Student: The target is a trafficking protein particle complex subunit from Blastocystis: MEDQPSTISAELLSLTYGAFISQIVKDYEDVTEINKQIDLLGYNMGLRLVEDYLSKTHTRGIKSFQATCQDVASKAFPMYTGVEASVENWNSDEQSCILRFTNNPLTLYVEIPDELKGIHYSGVYCGVIRGALEMIHMKVECVFKEDMLLGAPANEIKIRFIEYLDDSTQYMLDDE

The starting minibinder has 64 residues: VIDVRFFDDMDDEEFDALLEEFLQRFLKKNSDDDGSMSEEEAELMLIMAIDMLDMRRRFRRRRR

Structure prediction before any mutation:
Amino acid sequence: MEDQPSTISAELLSLTYGAFISQIVKDYEDVTEINKQIDLLGYNMGLRLVEDYLSKTHTRGIKSFQATCQDVASKAFPMYTGVEASVENWNSDEQSCILRFTNNPLTLYVEIPDELKGIHYSGVYCGVIRGALEMIHMKVECVFKEDMLLGAPANEIKIRFIEYLDDSTQYMLDDE
Amino acid sequence: VIDVRFFDDMDDEEFDALLEEFLQRFLKKNSDDDGSMSEEEAELMLIMAIDMLDMRRRFRRRRR
């Protein structure tokens, strides 16, 4: 077995996130509300993170939904988490794809008890993608379809395009 | 590897202190050689901590 890249950032991310999950599970008790809070955290993070991404990559111009998903997988994921993801199963009829990755830094240094496996523990990823893409005028639906935490061979997020929000200002949204 | 239930006994004040100390470490890290975290990874951690703290503080103001 090869050593995984063990970084301080992955350990801090995993432990801090775990502490947060513990707090909201105690406070909300209802699975639906807990899942909403996880998604909301991701959404708020995504609004901020995309601004940092665009600033650092100097990205300008019009991008298709498919090109944006590829950037998420091959640029943003490794840039912020050190994990490379892939875009799979493009479905042109539905305008959707699968974001697939096999390492999850959120769960790398923590064990998740059986009683919490019914919660969307990694749902924060979906929130982040949705928030980030909305800032660049793409309304999407993101759903975590397969989770290695629950025994799947890989993690899979389905990203489905809904609509562009504003064509004339798509690449100029740096303040709102 | 730590069972996430390790955090079950952490109260509101302890959690806030954890996040605030975490934020302070990132501020100091900009001035020191850390060698272990990229600028982008640090930005993600900062963003996450800020939003976590905001969400937790809003919840507690409603709970009183």

Where do they meet?

Tutor: The binder's third helix lies along a largely hydrophobic helical surface, including target L13, F20, M45 and L49. Its first two helices also contribute, and its N-terminus pairs with the backbone of target Y109 and E111. All structures and effects here come from prediction, with no binding measured.

Student: Taking each design against the best so far, what about V-for-F and D-for-F swaps, F15V/F59D? Binder F15 touches target A19, F20 and Q23; F59 touches target D27 and Y28.

Tutor: Computed binding goes down. V15 reaches only target Q23. D59 hydrogen-bonds to target Y28, but binder R56 loses its salt bridge to target D27. Lost packing and repulsion between the aspartates probably contribute.

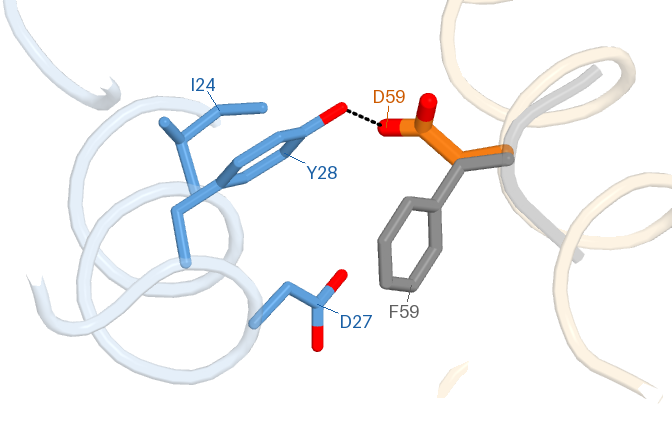
F59D beside target I24, D27 and Y28, with the old side chain gray, the new orange and the target blue. Dashes in these pictures mark polar contacts in a single prediction; a bond that most other predictions lack is treated as absent in the text.

Student: And E40P/M45L? Binder E40 meets target K56, M79 and Y80; binder M45 meets target L12 and L13.

Tutor: This design comes out behind in the prediction. Both positions keep those partners, so their contacts offer no clear explanation.

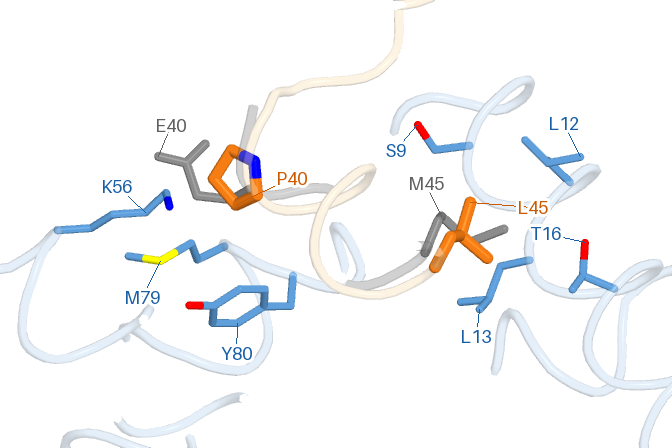
E40P/M45L with target L12, L13, K56, M79 and Y80.

Student: D11H/S36V changes loop residues: D11 grazes target Q23, and S36 touches target I8.

Tutor: The modelled interface deteriorates. H11 has no stable partner, V36 stays against target I8, and binder I2 leaves target L15. The cause is unclear.

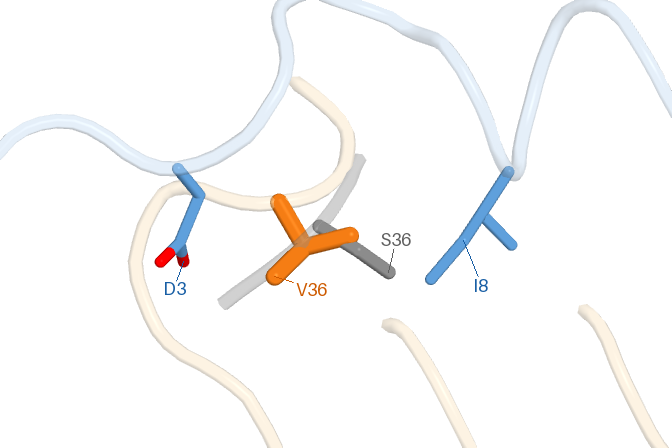
S36V near target D3 and I8.

Student: What about V4H/S36M? V4 sits against target G18, I112 and P113 and makes a backbone hydrogen bond to target E111. S36 touches target I8.

Tutor: Computed binding drops sharply. M36 keeps its neighbour, but H4 exchanges the valine's contacts for target S22. The larger, polar ring probably fits poorly and disrupts the backbone pairing.

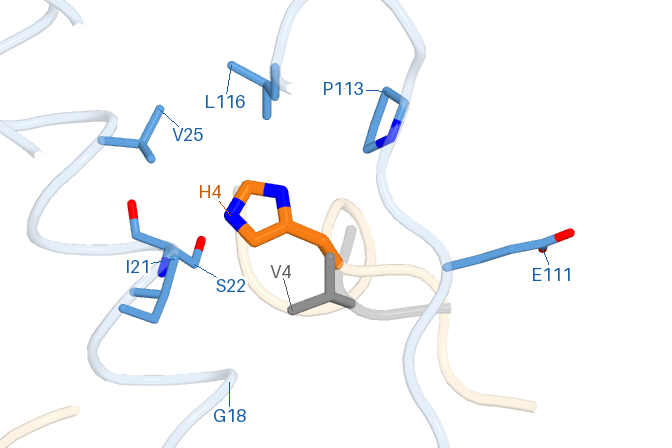
V4H among target G18, S22, E111 and P113.

Student: And E39R/D51Q? E39 touches target K56. D51 lies against target N44, hydrogen-bonds to target M45's backbone and forms a salt bridge with target R48.

Tutor: It falls far behind, and the prediction cannot place the binder reliably. Removing the charge facing target R48 while adding a positive one near target K56 may be responsible.

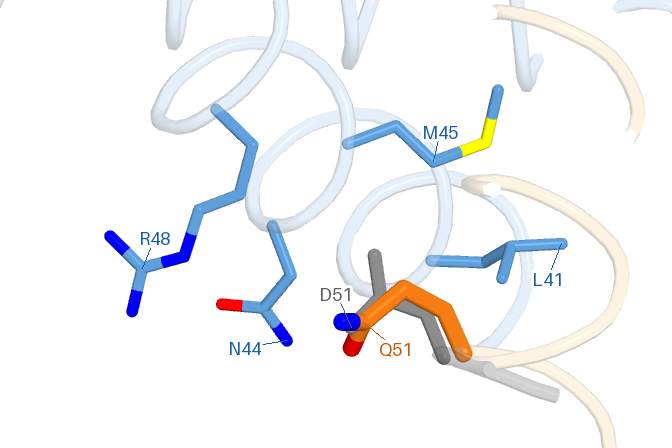
D51Q with target N44, M45 and R48.

Student: How does F7L/S38T fare? F7 rests on target L15, G18 and A19; S38 skims target M79.

Tutor: Computed binding goes down. T38 remains marginal, while binder L7 and I2 both lose target L15. Leucine may be too small to replace the ring.

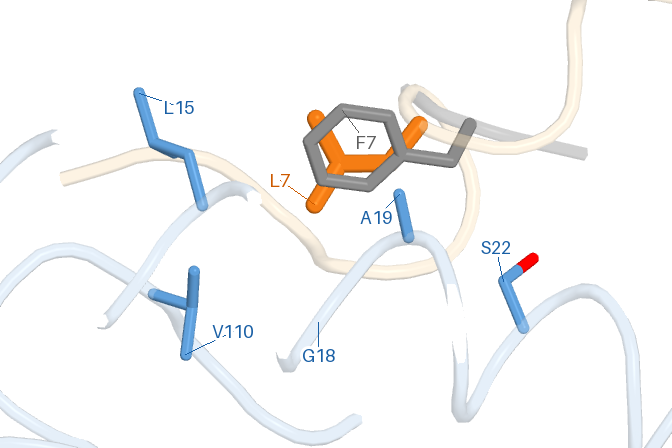
F7L beside target L15, G18 and A19.

Student: What of D51E/F59L? D51 engages target R48 and the backbone of target M45; F59 touches target D27 and Y28.

Tutor: The modelled interface deteriorates. E51 keeps the salt bridge without the backbone hydrogen bond, and L59 touches only target Y28. Either loss could matter.

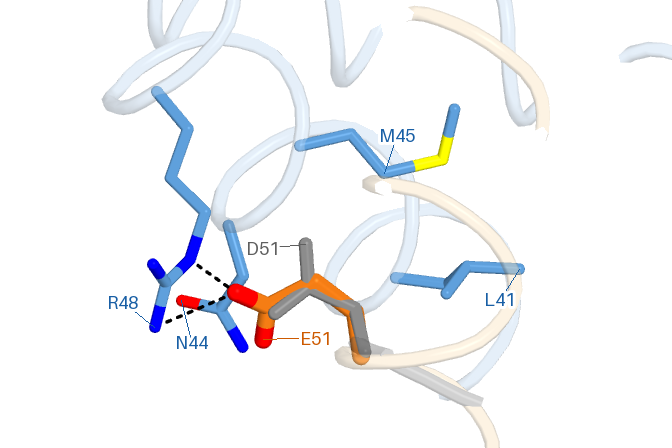
D51E beside target N44, M45 and R48.

Student: And F7L/L44F? F7 covers target L15, G18 and A19; L44 contacts target L49 and Y80.

Tutor: It comes out far behind in the prediction. L7 again loses target L15, while F44 adds target L13, M45 and T81. F7L is a suspect, having appeared in another losing design, but the contacts don't explain so large a drop.

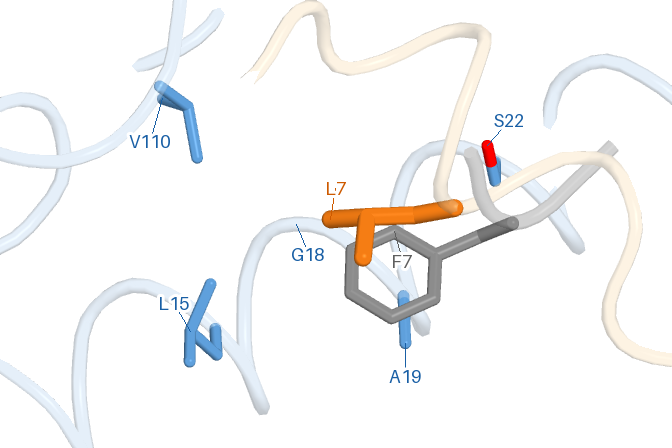
F7L with target L15, G18, A19 and S22.

Student: In I2P/L19Y, I2 touches target L15 and pairs with the backbone of target Y109 and E111. L19 brushes target T16.

Tutor: Computed binding falls steeply. P2 loses the hydrogen bond to target Y109, and Y19 finds no lasting contact. Proline lacks a backbone NH, which likely undermines the pairing.

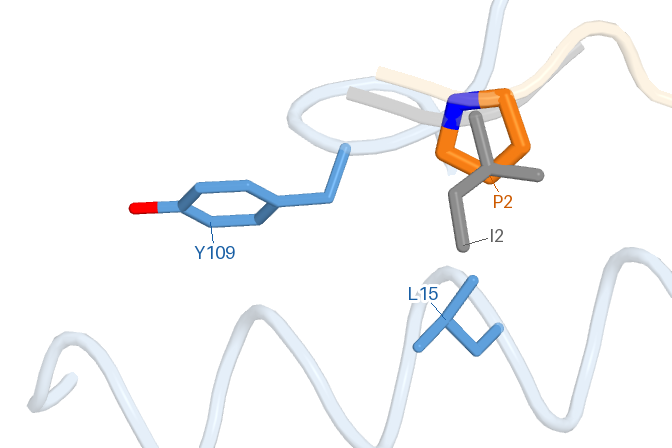
I2P near target L15 and Y109.

Student: What about R5Y/D11Y? R5 leans on target P113; D11 grazes target Q23.

Tutor: The prediction puts it behind. Y5 adds target L116 and a hydrogen bond to target E115, while Y11 has no firm partner. Binder V4, F7 and D8 each lose a contact, suggesting that the first helix shifts.

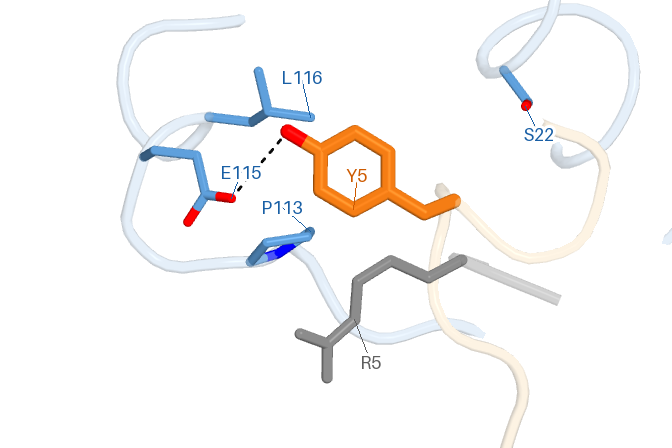
R5Y with target P113, E115 and L116.

Student: And F22W/S36F, where F22 touches target L12 and S36 touches target I8?

Tutor: The modelled interface deteriorates. Both larger residues keep those partners and gain none. Contacts rearrange elsewhere, perhaps to accommodate the bulk.

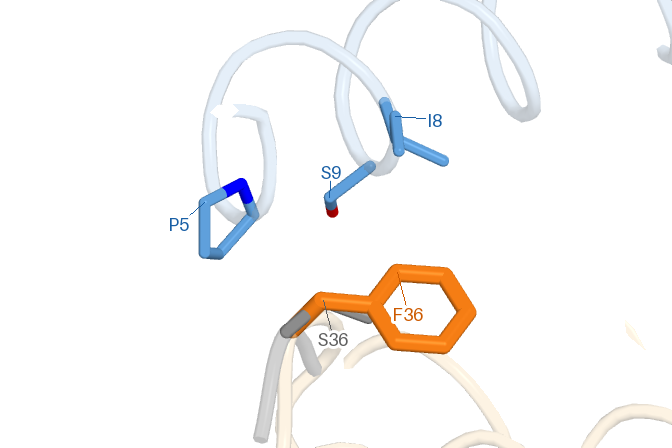
S36F beside target P5, I8 and S9.

Student: How about V1M/F59Y? V1 lies along target Y109, V110 and E111; F59 touches target D27 and Y28.

Tutor: Computed binding goes up, making this the best design so far, and both swaps carry forward. Those contacts persist, and Y59 adds a hydrogen bond to target D27's backbone. Keeping the ring while adding a hydroxyl plausibly helps, though M1 may contribute too.

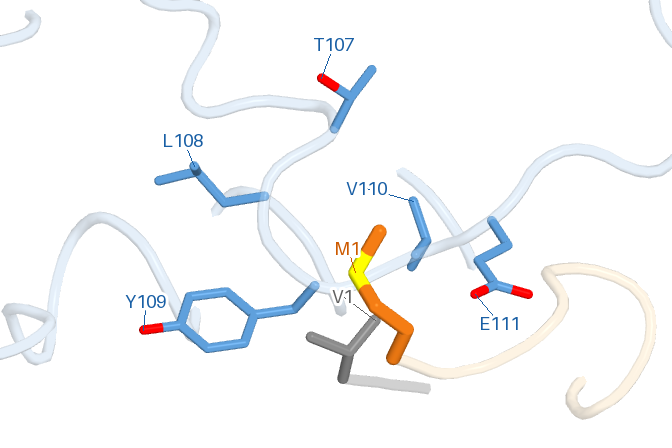
V1M along target L108, Y109, V110 and E111.

Student: On that background, what does F26I/L44F do? F26 touches target L12; L44 touches target L49 and Y80.

Tutor: The modelled interface improves, and both swaps join the best design so far. I26 has no consistent target contact, F44 adds target L13, M45 and T81, and binder L18 and R25 gain contacts. The ring may fill a hydrophobic hollow, but it fares badly alongside F7L, so any benefit seems to depend on context.

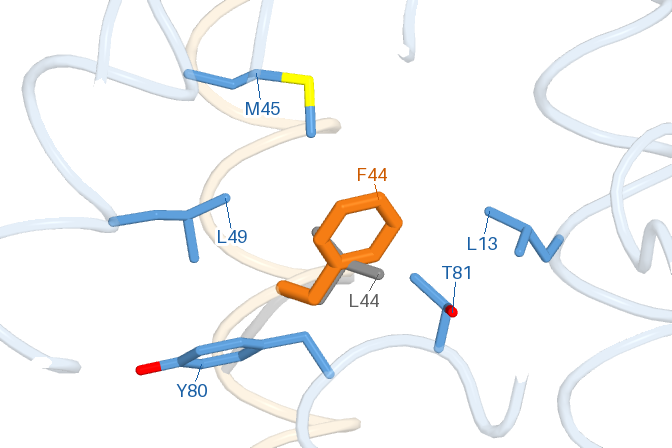
L44F among target L13, M45, L49, Y80 and T81.

Student: And E43T/I47T? E43 sits near the similarly charged target D52; I47 contacts target M45, R48 and L49.

Tutor: Computed binding is about level, so neither swap is kept. T43 hardly reaches the target, and T47 loses target R48. Reduced repulsion may offset reduced packing.

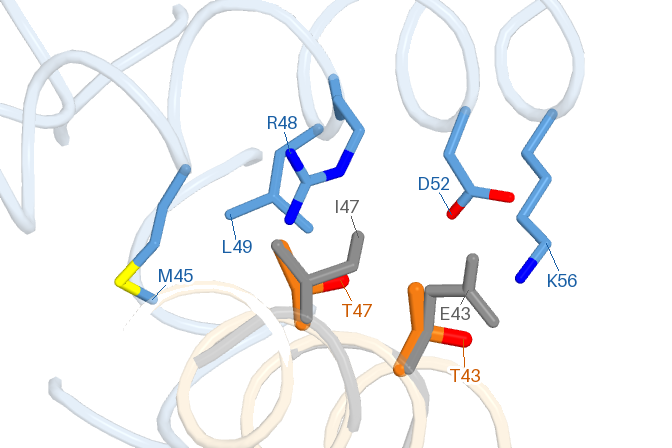
E43T/I47T with target M45, R48, L49, D52 and K56.

Student: What about F7Y/E39R? F7 covers target L15, G18 and A19, with a backbone hydrogen bond to target S22. E39 now only skims target K56.

Tutor: It comes out behind in the prediction. R39 stays peripheral, while Y7 hydrogen-bonds to target L15's backbone instead of packing against that residue. As with leucine here, losing that hydrophobic contact may be costly.

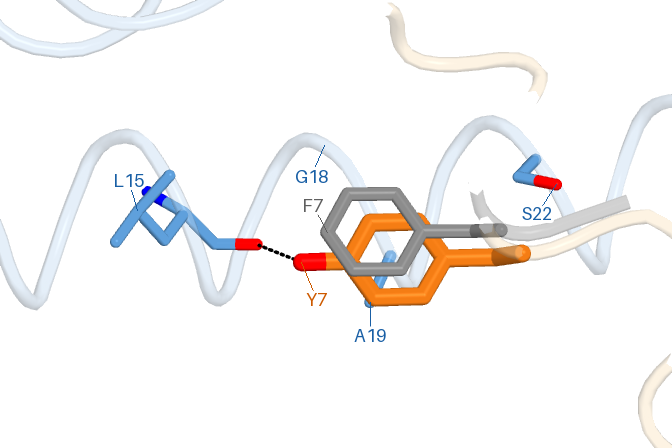
F7Y beside target L15, G18, A19 and S22.

Student: And D51E/M52I? D51 still engages target N44, M45 and R48; M52 meets target Y17, F20 and L41.

Tutor: The prediction is roughly a tie, and the best design so far stands. E51 keeps the salt bridge but loses the backbone bond, and I52 loses target Y17. This suggests that charge matters more than exact length at binder position 51.

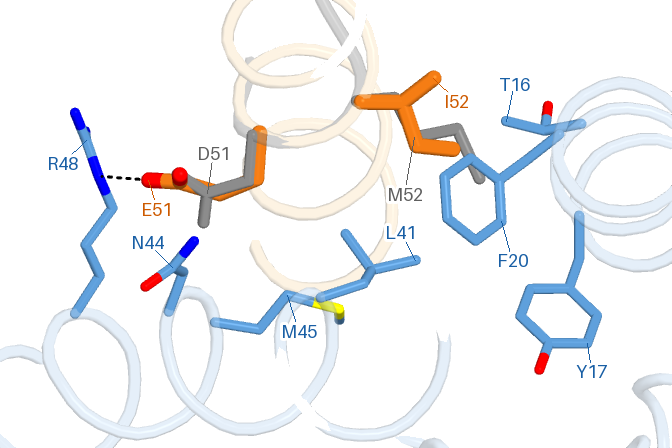
D51E/M52I with target Y17, F20, L41, M45 and R48.

Student: In D8T/R25Y, D8 hydrogen-bonds to target S22 and K26, and R25 touches target L12.

Tutor: Computed binding holds about steady, so these are set aside. T8 preserves the hydrogen bonds and Y25 adds target I8, while binder L18 loses target T16 and A19. Gains and losses may cancel.

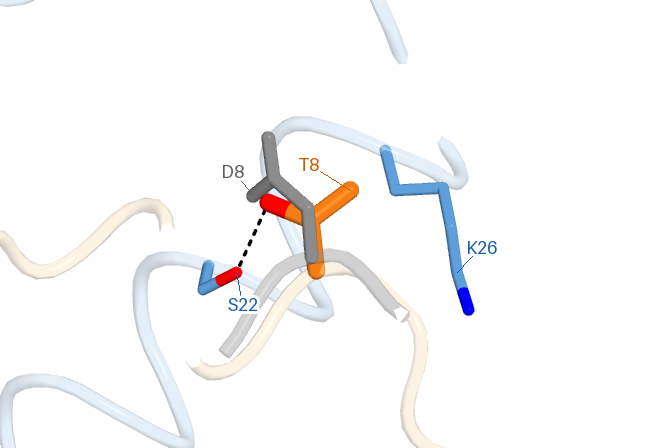
D8T beside target S22 and K26.

Student: How does R25W/F44K fare? R25 touches target L12; F44 sits among target L13, M45, L49, Y80 and T81.

Tutor: The modelled interface deteriorates severely, leaving no trustworthy placement. Burying lysine's charge among hydrophobic residues is the likeliest cause, though W25 could contribute.

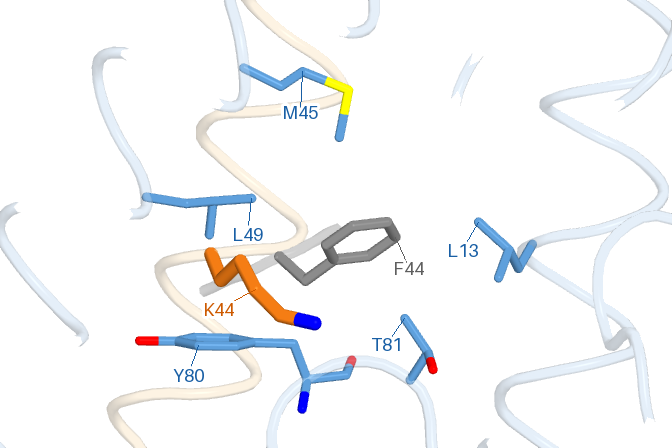
F44K overlaid on the earlier design's pose, with target L13, M45, L49, Y80 and T81.

Student: And I2F/M48F? I2 touches target L15 and pairs with the target loop; M48 contacts target L13 and M45.

Tutor: Computed binding goes down. F2 keeps the pairing and adds packing against target Y109 and V110; F48 adds target Y17, L106 and V124. However, binder F44 loses target L13, and binder E40 loses its salt bridge to target K56. The added bulk may displace useful neighbours.

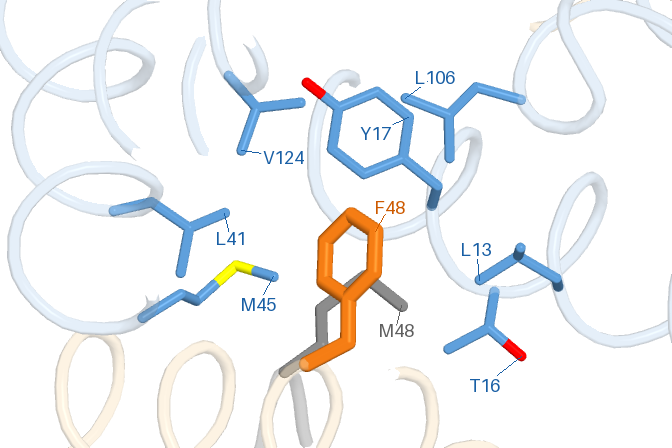
M48F among target L13, Y17, M45, L106 and V124.

Student: Which design is best overall?

Tutor: The one carrying V1M/F26I/L44F/F59Y, which comes out ahead of the start with a confidently predicted interface: MIDVRFFDDMDDEEFDALLEEFLQRILKKNSDDDGSMSEEEAEFMLIMAIDMLDMRRRYRRRRR

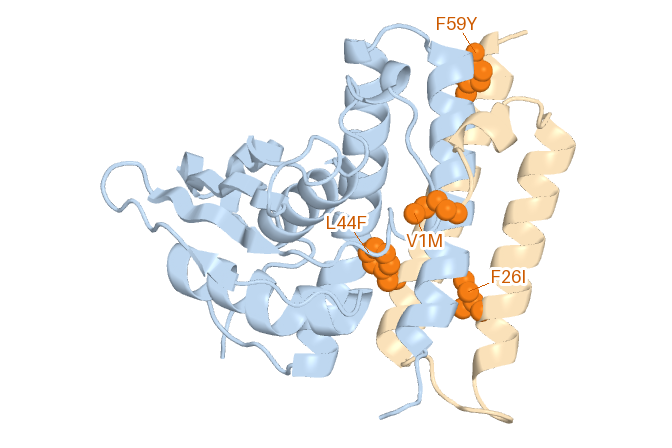
The final complex, with the target pale blue, the binder pale orange and the side chains changed by V1M/F26I/L44F/F59Y as orange spheres.

Student: So what does this target want from a binder?

Tutor: The predictions favor an N-terminus that pairs with target Y109 and E111, with a backbone NH at binder position 2, a compact hydrophobic residue at 4 and phenylalanine at 7 against target L15. They favor a hydrophobic face formed by binder F15, F44, M48, M52 and M55, with an acidic residue at 51 facing target R48 and an aromatic ring at 59 beside target D27 and Y28. Binder M1 with Y59, and I26 with F44, are supported only as pairs.

They argue against proline at binder position 2, histidine at 4, a charge at 44 and a neutral residue at 51, although none of these is tested alone. Enlarging loop residues 11 and 36 brings no predicted gain, and extra contacts seem to be a poor trade when established ones are disturbed.